# A nanobody against Bacillales MutT, substitution by substitution

The nanobody covers a surface of the DNA mismatch repair protein MutT, from Bacillales, where beta strands run beside helices. Aromatic and aliphatic side chains share this surface with lysines and exposed backbone.

Target sequence: MYDWKGASALCMNEGRLLMVLQGKEEEEKRWSVPSGGLEIGETLSECCEREVWEETGYRVNAGKHLYTKWGCEGDISTTIQYYEVQLLGGKATLQDPDGLIHKIEWISFGELNDLPLCFPEDQSILEAYMSKKHNIL

Starting nanobody: EVQLVESGGGVVQPGGSLRLSCAASGFTFDDYPMTWVRQAPGKGPEWVSSIGVTSEMTGYADSVKGRFTISRDNSKNTLYLQMNSLRPEDTALYYCAKEIIGTFEFEYSSQGTLVTVSS

Backbone model:
């Protein structure tokens, strides 16, 4: 039995969510928030910050843990923690060591509905997050 | 001291409904995602449902989607699981769990609440 653990980043700037278009060159590309697996010797907050840096070139500070996504596929149990992160600086840079990231974009709430997602179950989580950040009027 | 006290379990017929409650104390309930886990006799723990710090962030195991609804009332420090259309395979001891921030570990009570679905 395997236990895969990771983090996903919810990074808002000026009402837009940081997302990446990913996939192998020959595959249909799909969108997700920056995310990846926990490595030996790091905390989940460090994992979240590292994945944002590696996948996008942005520097962030991981804040509140907002949600945990659970999954199970055969013998693999997956757990992904979603962190709100604060943008500190940097610029969009295609530097992913695996060559899987093709675009880095700040996605509006309306645009999110039109994106093919890597993880369709994320749609409601991302919409909920973006809606709550805009509910103070 | 973190305390989580489950209630609302019982014996029901297939197709029936139950509402589980989890009363929380000893921590700032509003700041934590919460989770329901169940353990059937002779089996390992199985994730059932999770809710984020806001009620709109929810997820469900495929085996319970469309039948179970997780919710929370932050003013009462209480987590809920509405279970509808219950099946014999839903028979288990149900636990609510609080995540330990920055880890994949959880705090639960030692007791849980037992749900038995049989005719």
């Amino acid at each position: 039995m395997y236990d895969w653990k990771g983090a996903s980043a919810l990074c808002m700037n000026e009402g837009r969510l940081l997302m990446v278009l990913q996939g192998k060159e020959e595959e249909e590309k799909r969108w997700s928030v920056p995310s990846g697996g926990l490595e030996i010797g790091e905390t989940l907050s460090e994992c979240c910050e590292r994945e944002v840096w590696e996948e996008t070139g942005y520097r962030v500070n991981a804040g509140k843990h907002l949600y945990t996504k659970w999954g199970c596929e055969g013998d693999i149990s997956t757990t992904i923690q979603y962190y709100e992160v604060q943008l500190l600086g940097g610029k969009a840079t295609l530097q992913d060591p695996d060559g899987l990231i093709h675009k880095i974009e700040w996605i509006s709430f309306g645009e999110l509905n039109d994106l093919p997602l890597c993880f369709p179950e994320d749609q409601s989580i991302l919409e909920a997050y973006m809606s709550k950040k805009h509910n103070i009027l | 001291e973190v305390q989580l006290v489950e209630s609302g379990g019982g014996v029901v017929q297939p197709g029936g409904s139950l509402r589980l409650s989890c009363a929380a104390s000893g921590f700032t309930f509003d700041d934590y995602p919460m989770t329901w886990v169940r353990q059937a006799p002779g089996k390992g723990p199985e994730w059932v449902s999770s809710i984020g710090v806001t009620s709109e962030m929810t997820g469900y195991a495929d085996s319970v989607k469309g039948r179970f609804t997780i919710s929370r009332d932050n003013s009462k420090n209480t987590l809920y699981l509405q279970m509808n259309s219950l099946r014999p395979e839903d028979t288990a001891l149900y636990y609510c769990a609080k995540e330990i921030i920055g880890t994949f570990e959880f705090e639960y009570s030692s007791q849980g609440t037992l749900v038995t679905v049989s005719s």

Numbering is sequential along each chain and follows no antibody scheme. All structures and binding effects described here are computed predictions, not measurements. Each trial alters the current lead, the best design so far, and is compared with it.

## The rim and the target's C-terminal helix

Trial 1 makes the binder substitution D30->S, and predicted binding is essentially unchanged. Neither aspartate nor serine holds a steady contact with the target, so the charge probably matters little here. The starting design remains the current lead.

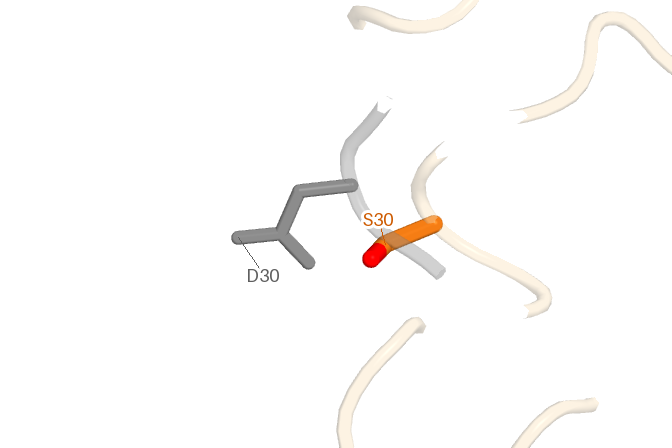
D30->S has no target residue near enough to draw; close-ups show the old side chain in gray, the new one in orange and target residues in blue. The close-ups each come from a single predicted structure, whose polar contacts are dashed; the text counts only contacts that most of the models share.

Trial 2, T54->I, brings a large predicted gain. Threonine rests against target K132, while isoleucine keeps that contact and also reaches target Y129. Both side chains are beta-branched, but isoleucine is longer and wholly nonpolar, which plausibly suits a tyrosine ring and the hydrocarbon stem of a lysine. This variant becomes the current lead.

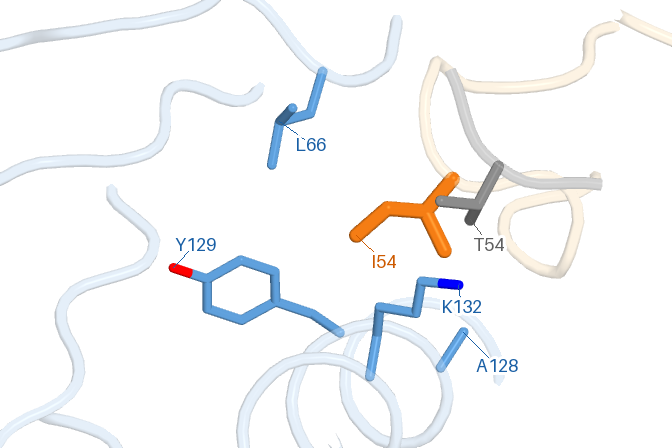
T54->I is shown with target L66, A128, Y129 and K132.

## The strand face around target W70 and Q81

Trial 3 combines T58->I with F104->A and is predicted to bind about as well as the current lead. Either residue at binder position 58 only grazes target Y67, S124 and I125. Binder F104 lies against target K5, L44, T79 and Q81, whereas alanine retains only K5. The ring may contribute less than its contacts suggest, unless the substitutions offset each other. Neither is kept.

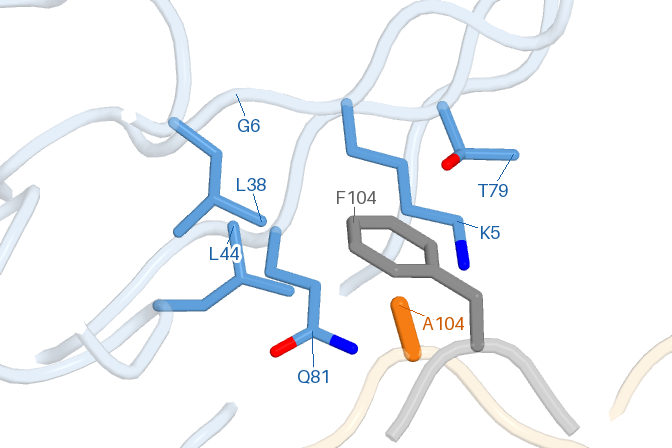
F104->A is shown with target K5, L44, T79 and Q81 among its neighbours.

In trial 4, P33->R and S50->A produce a large predicted loss. In the current lead, binder P33 sits against target H65 and Y67, and binder S50 hydrogen-bonds to target W70. The variant cannot be placed reliably, so its contacts are unknown. A long, charged arginine may not fit where compact proline sits, but its effect cannot be separated from that of alanine. Both are dropped.

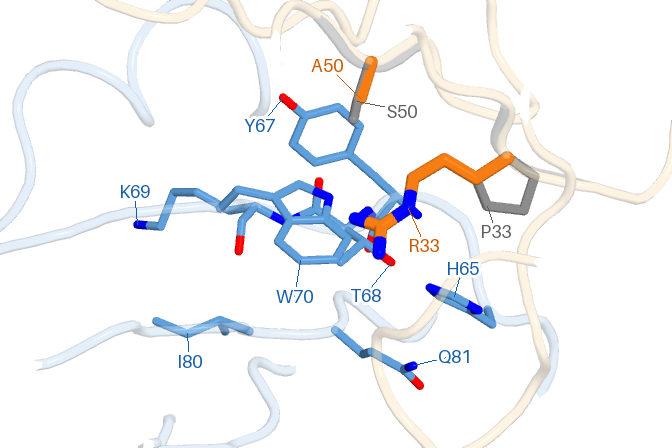
P33->R and S50->A are laid onto the earlier design's pose, near target H65, Y67 and W70.

With F104->G and F106->L, the variant in trial 5 is predicted to bind more tightly. Glycine gives up the ring's packing and merely brushes target Q81, while leucine takes over the contact with target W70. Binder T103 also switches its backbone hydrogen bond from target Q81 to target K5. Glycine's flexibility may let this loop, CDR3, settle differently, although neither substitution is tested alone. Both enter the current lead.

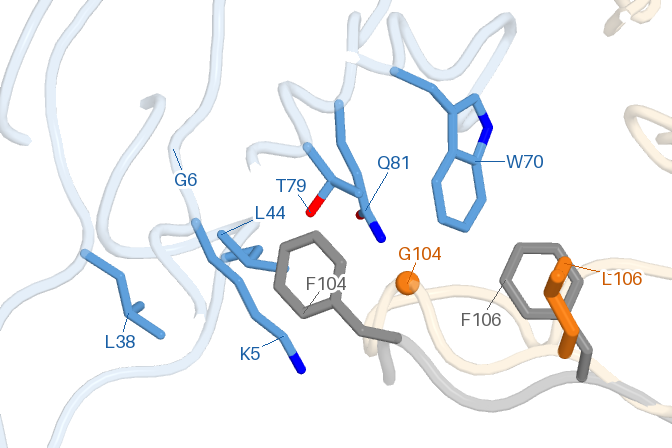
F104->G and F106->L appear with target K5, L44, W70, T79 and Q81.

Trial 6 introduces E99->Y and G102->Y, and the variant is predicted to bind far more weakly. Binder E99 hydrogen-bonds to target T68; tyrosine lies against target H65, T68 and W70 but lacks that bond. At binder position 102, faint contacts with target L44, Q81 and Y83 give way to an equally faint one with target T43. The lost bond or the bulk of the rings could be responsible. The current lead stands.

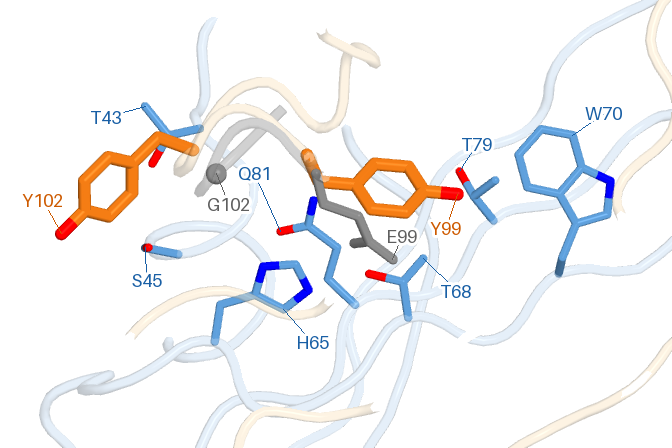
E99->Y and G102->Y appear with target T43, H65, T68, W70 and Q81.

## The strand–helix junction and target K5

Trial 7 pairs M57->F with T103->W, at a large predicted loss. Binder M57 nestles among target L66, Y67, I125 and Y129. Phenylalanine touches these and adds target L10 and A128, while binder W103 keeps the backbone bond to target K5 and meets target T43. The added contacts do not explain the result, though a rigid ring may fit less comfortably than flexible methionine. Neither substitution is retained.

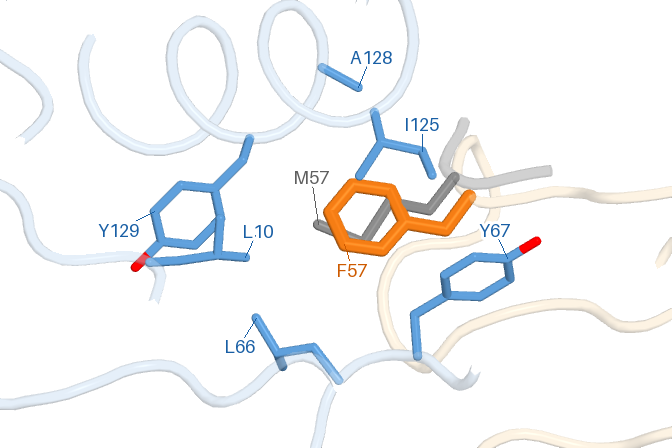
M57->F is shown among target L10, L66, Y67, I125, A128 and Y129.

T103->Q and E105->D, in trial 8, leave predicted binding about level. Binder position 103 still hydrogen-bonds to target K5 through its backbone, which needs no particular side chain. At binder position 105, the shorter aspartate preserves glutamate's salt bridge to the same lysine. The conserved interactions probably account for the tie, and the current lead is unchanged.

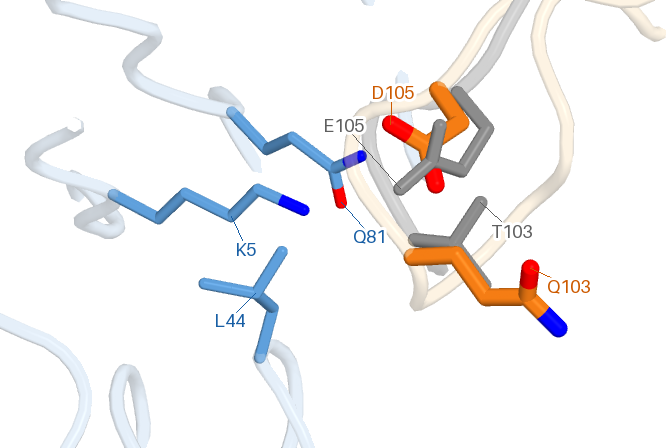
T103->Q and E105->D are shown with target K5, L44 and Q81.

## Around target L66 and Y67

Trial 9 tests S50->W with G52->I, and predicted binding is much weaker. Binder S50 hydrogen-bonds to target W70, and binder G52 skims target L66 and Y67. The variant has no dependable modelled position on the target. Since both substitutions replace very small residues with bulky ones close to the strand, crowding is a reasonable inference. Both are discarded.

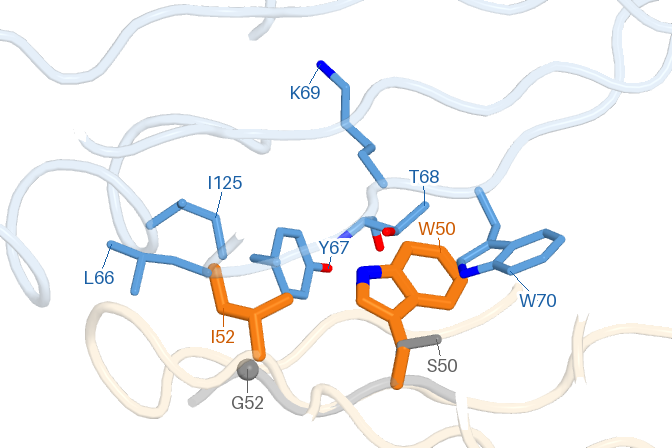
S50->W and G52->I are laid onto the earlier design's pose, beside target L66, Y67 and W70.

Trial 10, E56->D with M57->L, gives a large predicted loss. Binder E56 leans on target A128, whereas aspartate forms a salt bridge with target K132. Leucine retains target L66, Y67 and I125 but misses Y129, and binder I54 loses its contact with that tyrosine too. An exposed salt bridge may be poor compensation for this nonpolar packing. The pair is not carried forward.

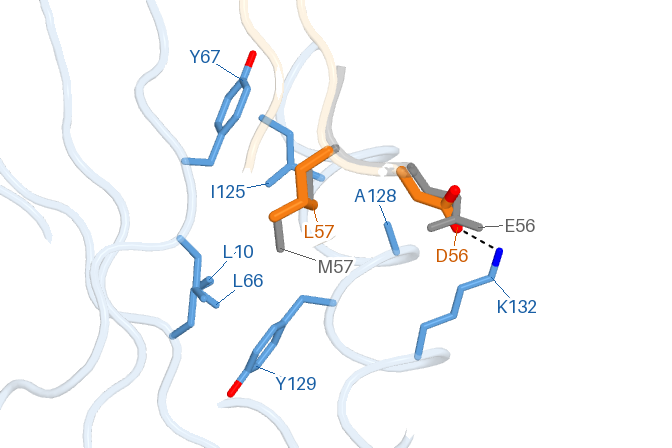
E56->D and M57->L appear with target L66, Y67, I125, A128, Y129 and K132.

The substitutions in trial 11 are M57->V and L106->I, and the variant is predicted to bind much more weakly. Valine reaches target Y67 and I125 but loses L66 and Y129. Isoleucine, like leucine, contacts target W70. The contacts therefore point toward the shortened side chain at binder position 57, although the pairing prevents firm attribution. The current lead keeps M57 and L106.

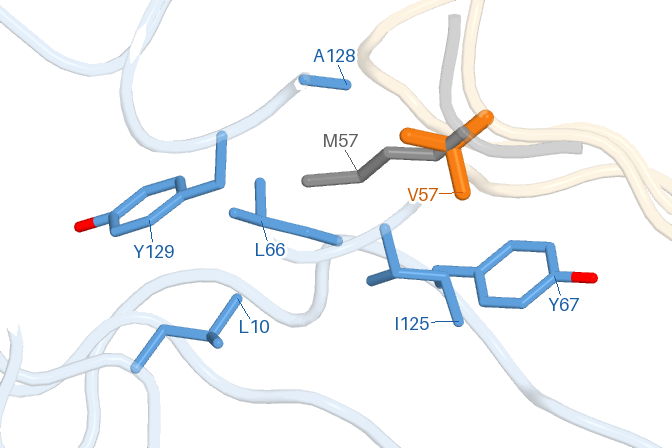
M57->V is shown among target L10, L66, Y67, I125, A128 and Y129.

## Across the sheet, from target Y67 to Y83

Trial 12 makes S50->G and I101->P, for a predicted gain. Glycine surrenders serine's hydrogen bond to target W70 and only lightly meets target Y67. Proline keeps isoleucine's marginal contact with target H65 and edges toward target Q81 and Y83. Such faint contacts do not explain the gain; extra room at binder position 50 or a stiffer CDR3 might. Both substitutions join the current lead.

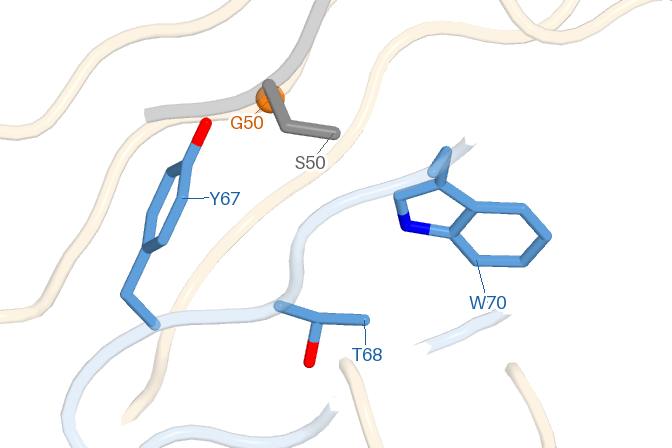
S50->G is shown with target Y67, T68 and W70.

In trial 13, I100->L makes no appreciable predicted difference. The two side chains are nonpolar isomers, and each has only a glancing contact with target Q81, so moving the branch probably changes little at the interface. The current lead retains I100.

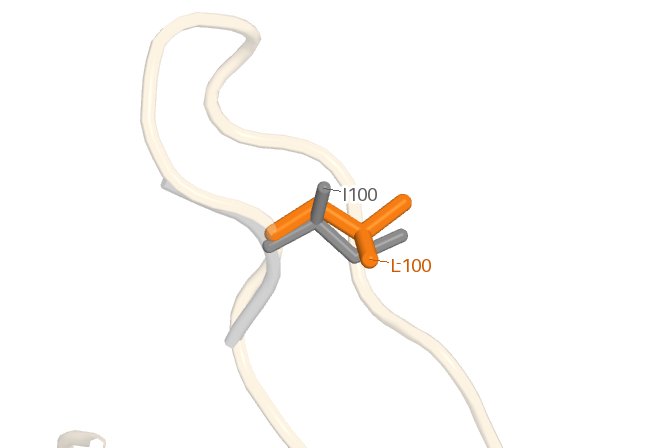
I100->L is shown with no target residue close enough to be drawn.

Trial 14 combines G59->L with I100->L, and the predicted loss is large. Binder G59 makes a backbone hydrogen bond to target Y67; leucine loses it and presses against target Y67 and K69. Binder L100 now forms a backbone bond to target Q81. Because I100->L alone is about neutral, G59->L is the likely cause, perhaps because its side chain holds the backbone away from the target. Neither is kept.

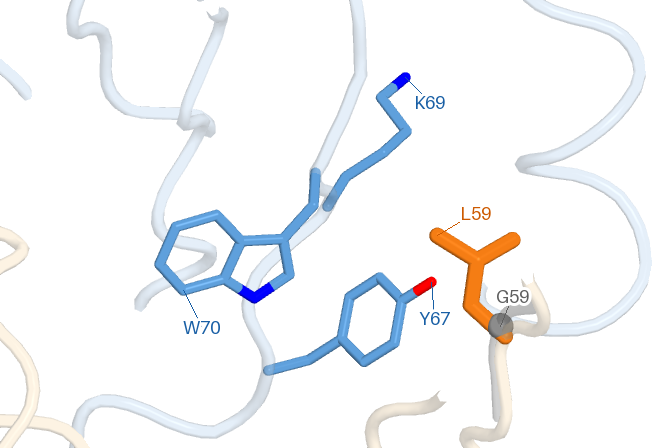
G59->L is shown with target Y67, K69 and W70.

## The helix edge at target A128

Trial 15, E56->F, is predicted to bind more weakly. In the current lead, glutamate only grazes target A128, and phenylalanine does the same, so the contacts offer no explanation. Removing a negative charge near target K132, or exposing a nonpolar ring, could be unfavourable. Binder E56 stays.

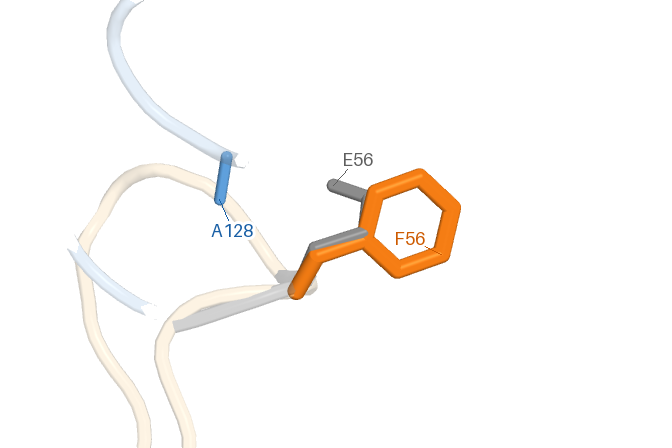
E56->F is shown beside target A128.

## The whole interface

The best design of the series carries S50->G, T54->I, I101->P, F104->G and F106->L. It is predicted to bind far more tightly than the start, and its interface is modelled with confidence.

Final nanobody: EVQLVESGGGVVQPGGSLRLSCAASGFTFDDYPMTWVRQAPGKGPEWVSGIGVISEMTGYADSVKGRFTISRDNSKNTLYLQMNSLRPEDTALYYCAKEIPGTGELEYSSQGTLVTVSS

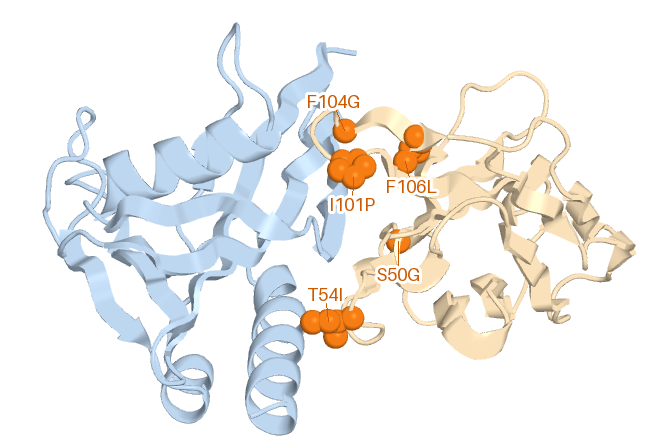
The final complex shows the target in pale blue and the binder in pale orange, with side chains that differ from the start as orange spheres.

The predictions favor nonpolar side chains that reach target Y129. Isoleucine at binder position 54 is the clearest case, because it is tested alone. Flexible methionine at binder position 57 spans target L66, Y67, I125 and Y129. Variants with phenylalanine, leucine or valine there all fare far worse, though each carries a second substitution.

Along the strands, the favored design uses binder V53 and G59 for backbone hydrogen bonds to target L66 and Y67, respectively, with compact binder P33 alongside. Binder D31 offers a negative charge to target K64, binder E99 hydrogen-bonds to target T68, and binder W47 and L106 give target W70 nonpolar partners. In CDR3, the backbone of G102 bonds to target L44, Q81 and Y83, and that of binder T103 to target K5.

The predictions also favor glycine at binder positions 50 and 104, in company with P101 and L106. They argue against bulk at binder position 59 and a phenylalanine at 56 and, less cleanly, against large side chains at 33, 50, 52, 99 and 102. On this surface, a close fit appears to count for more than added contacts.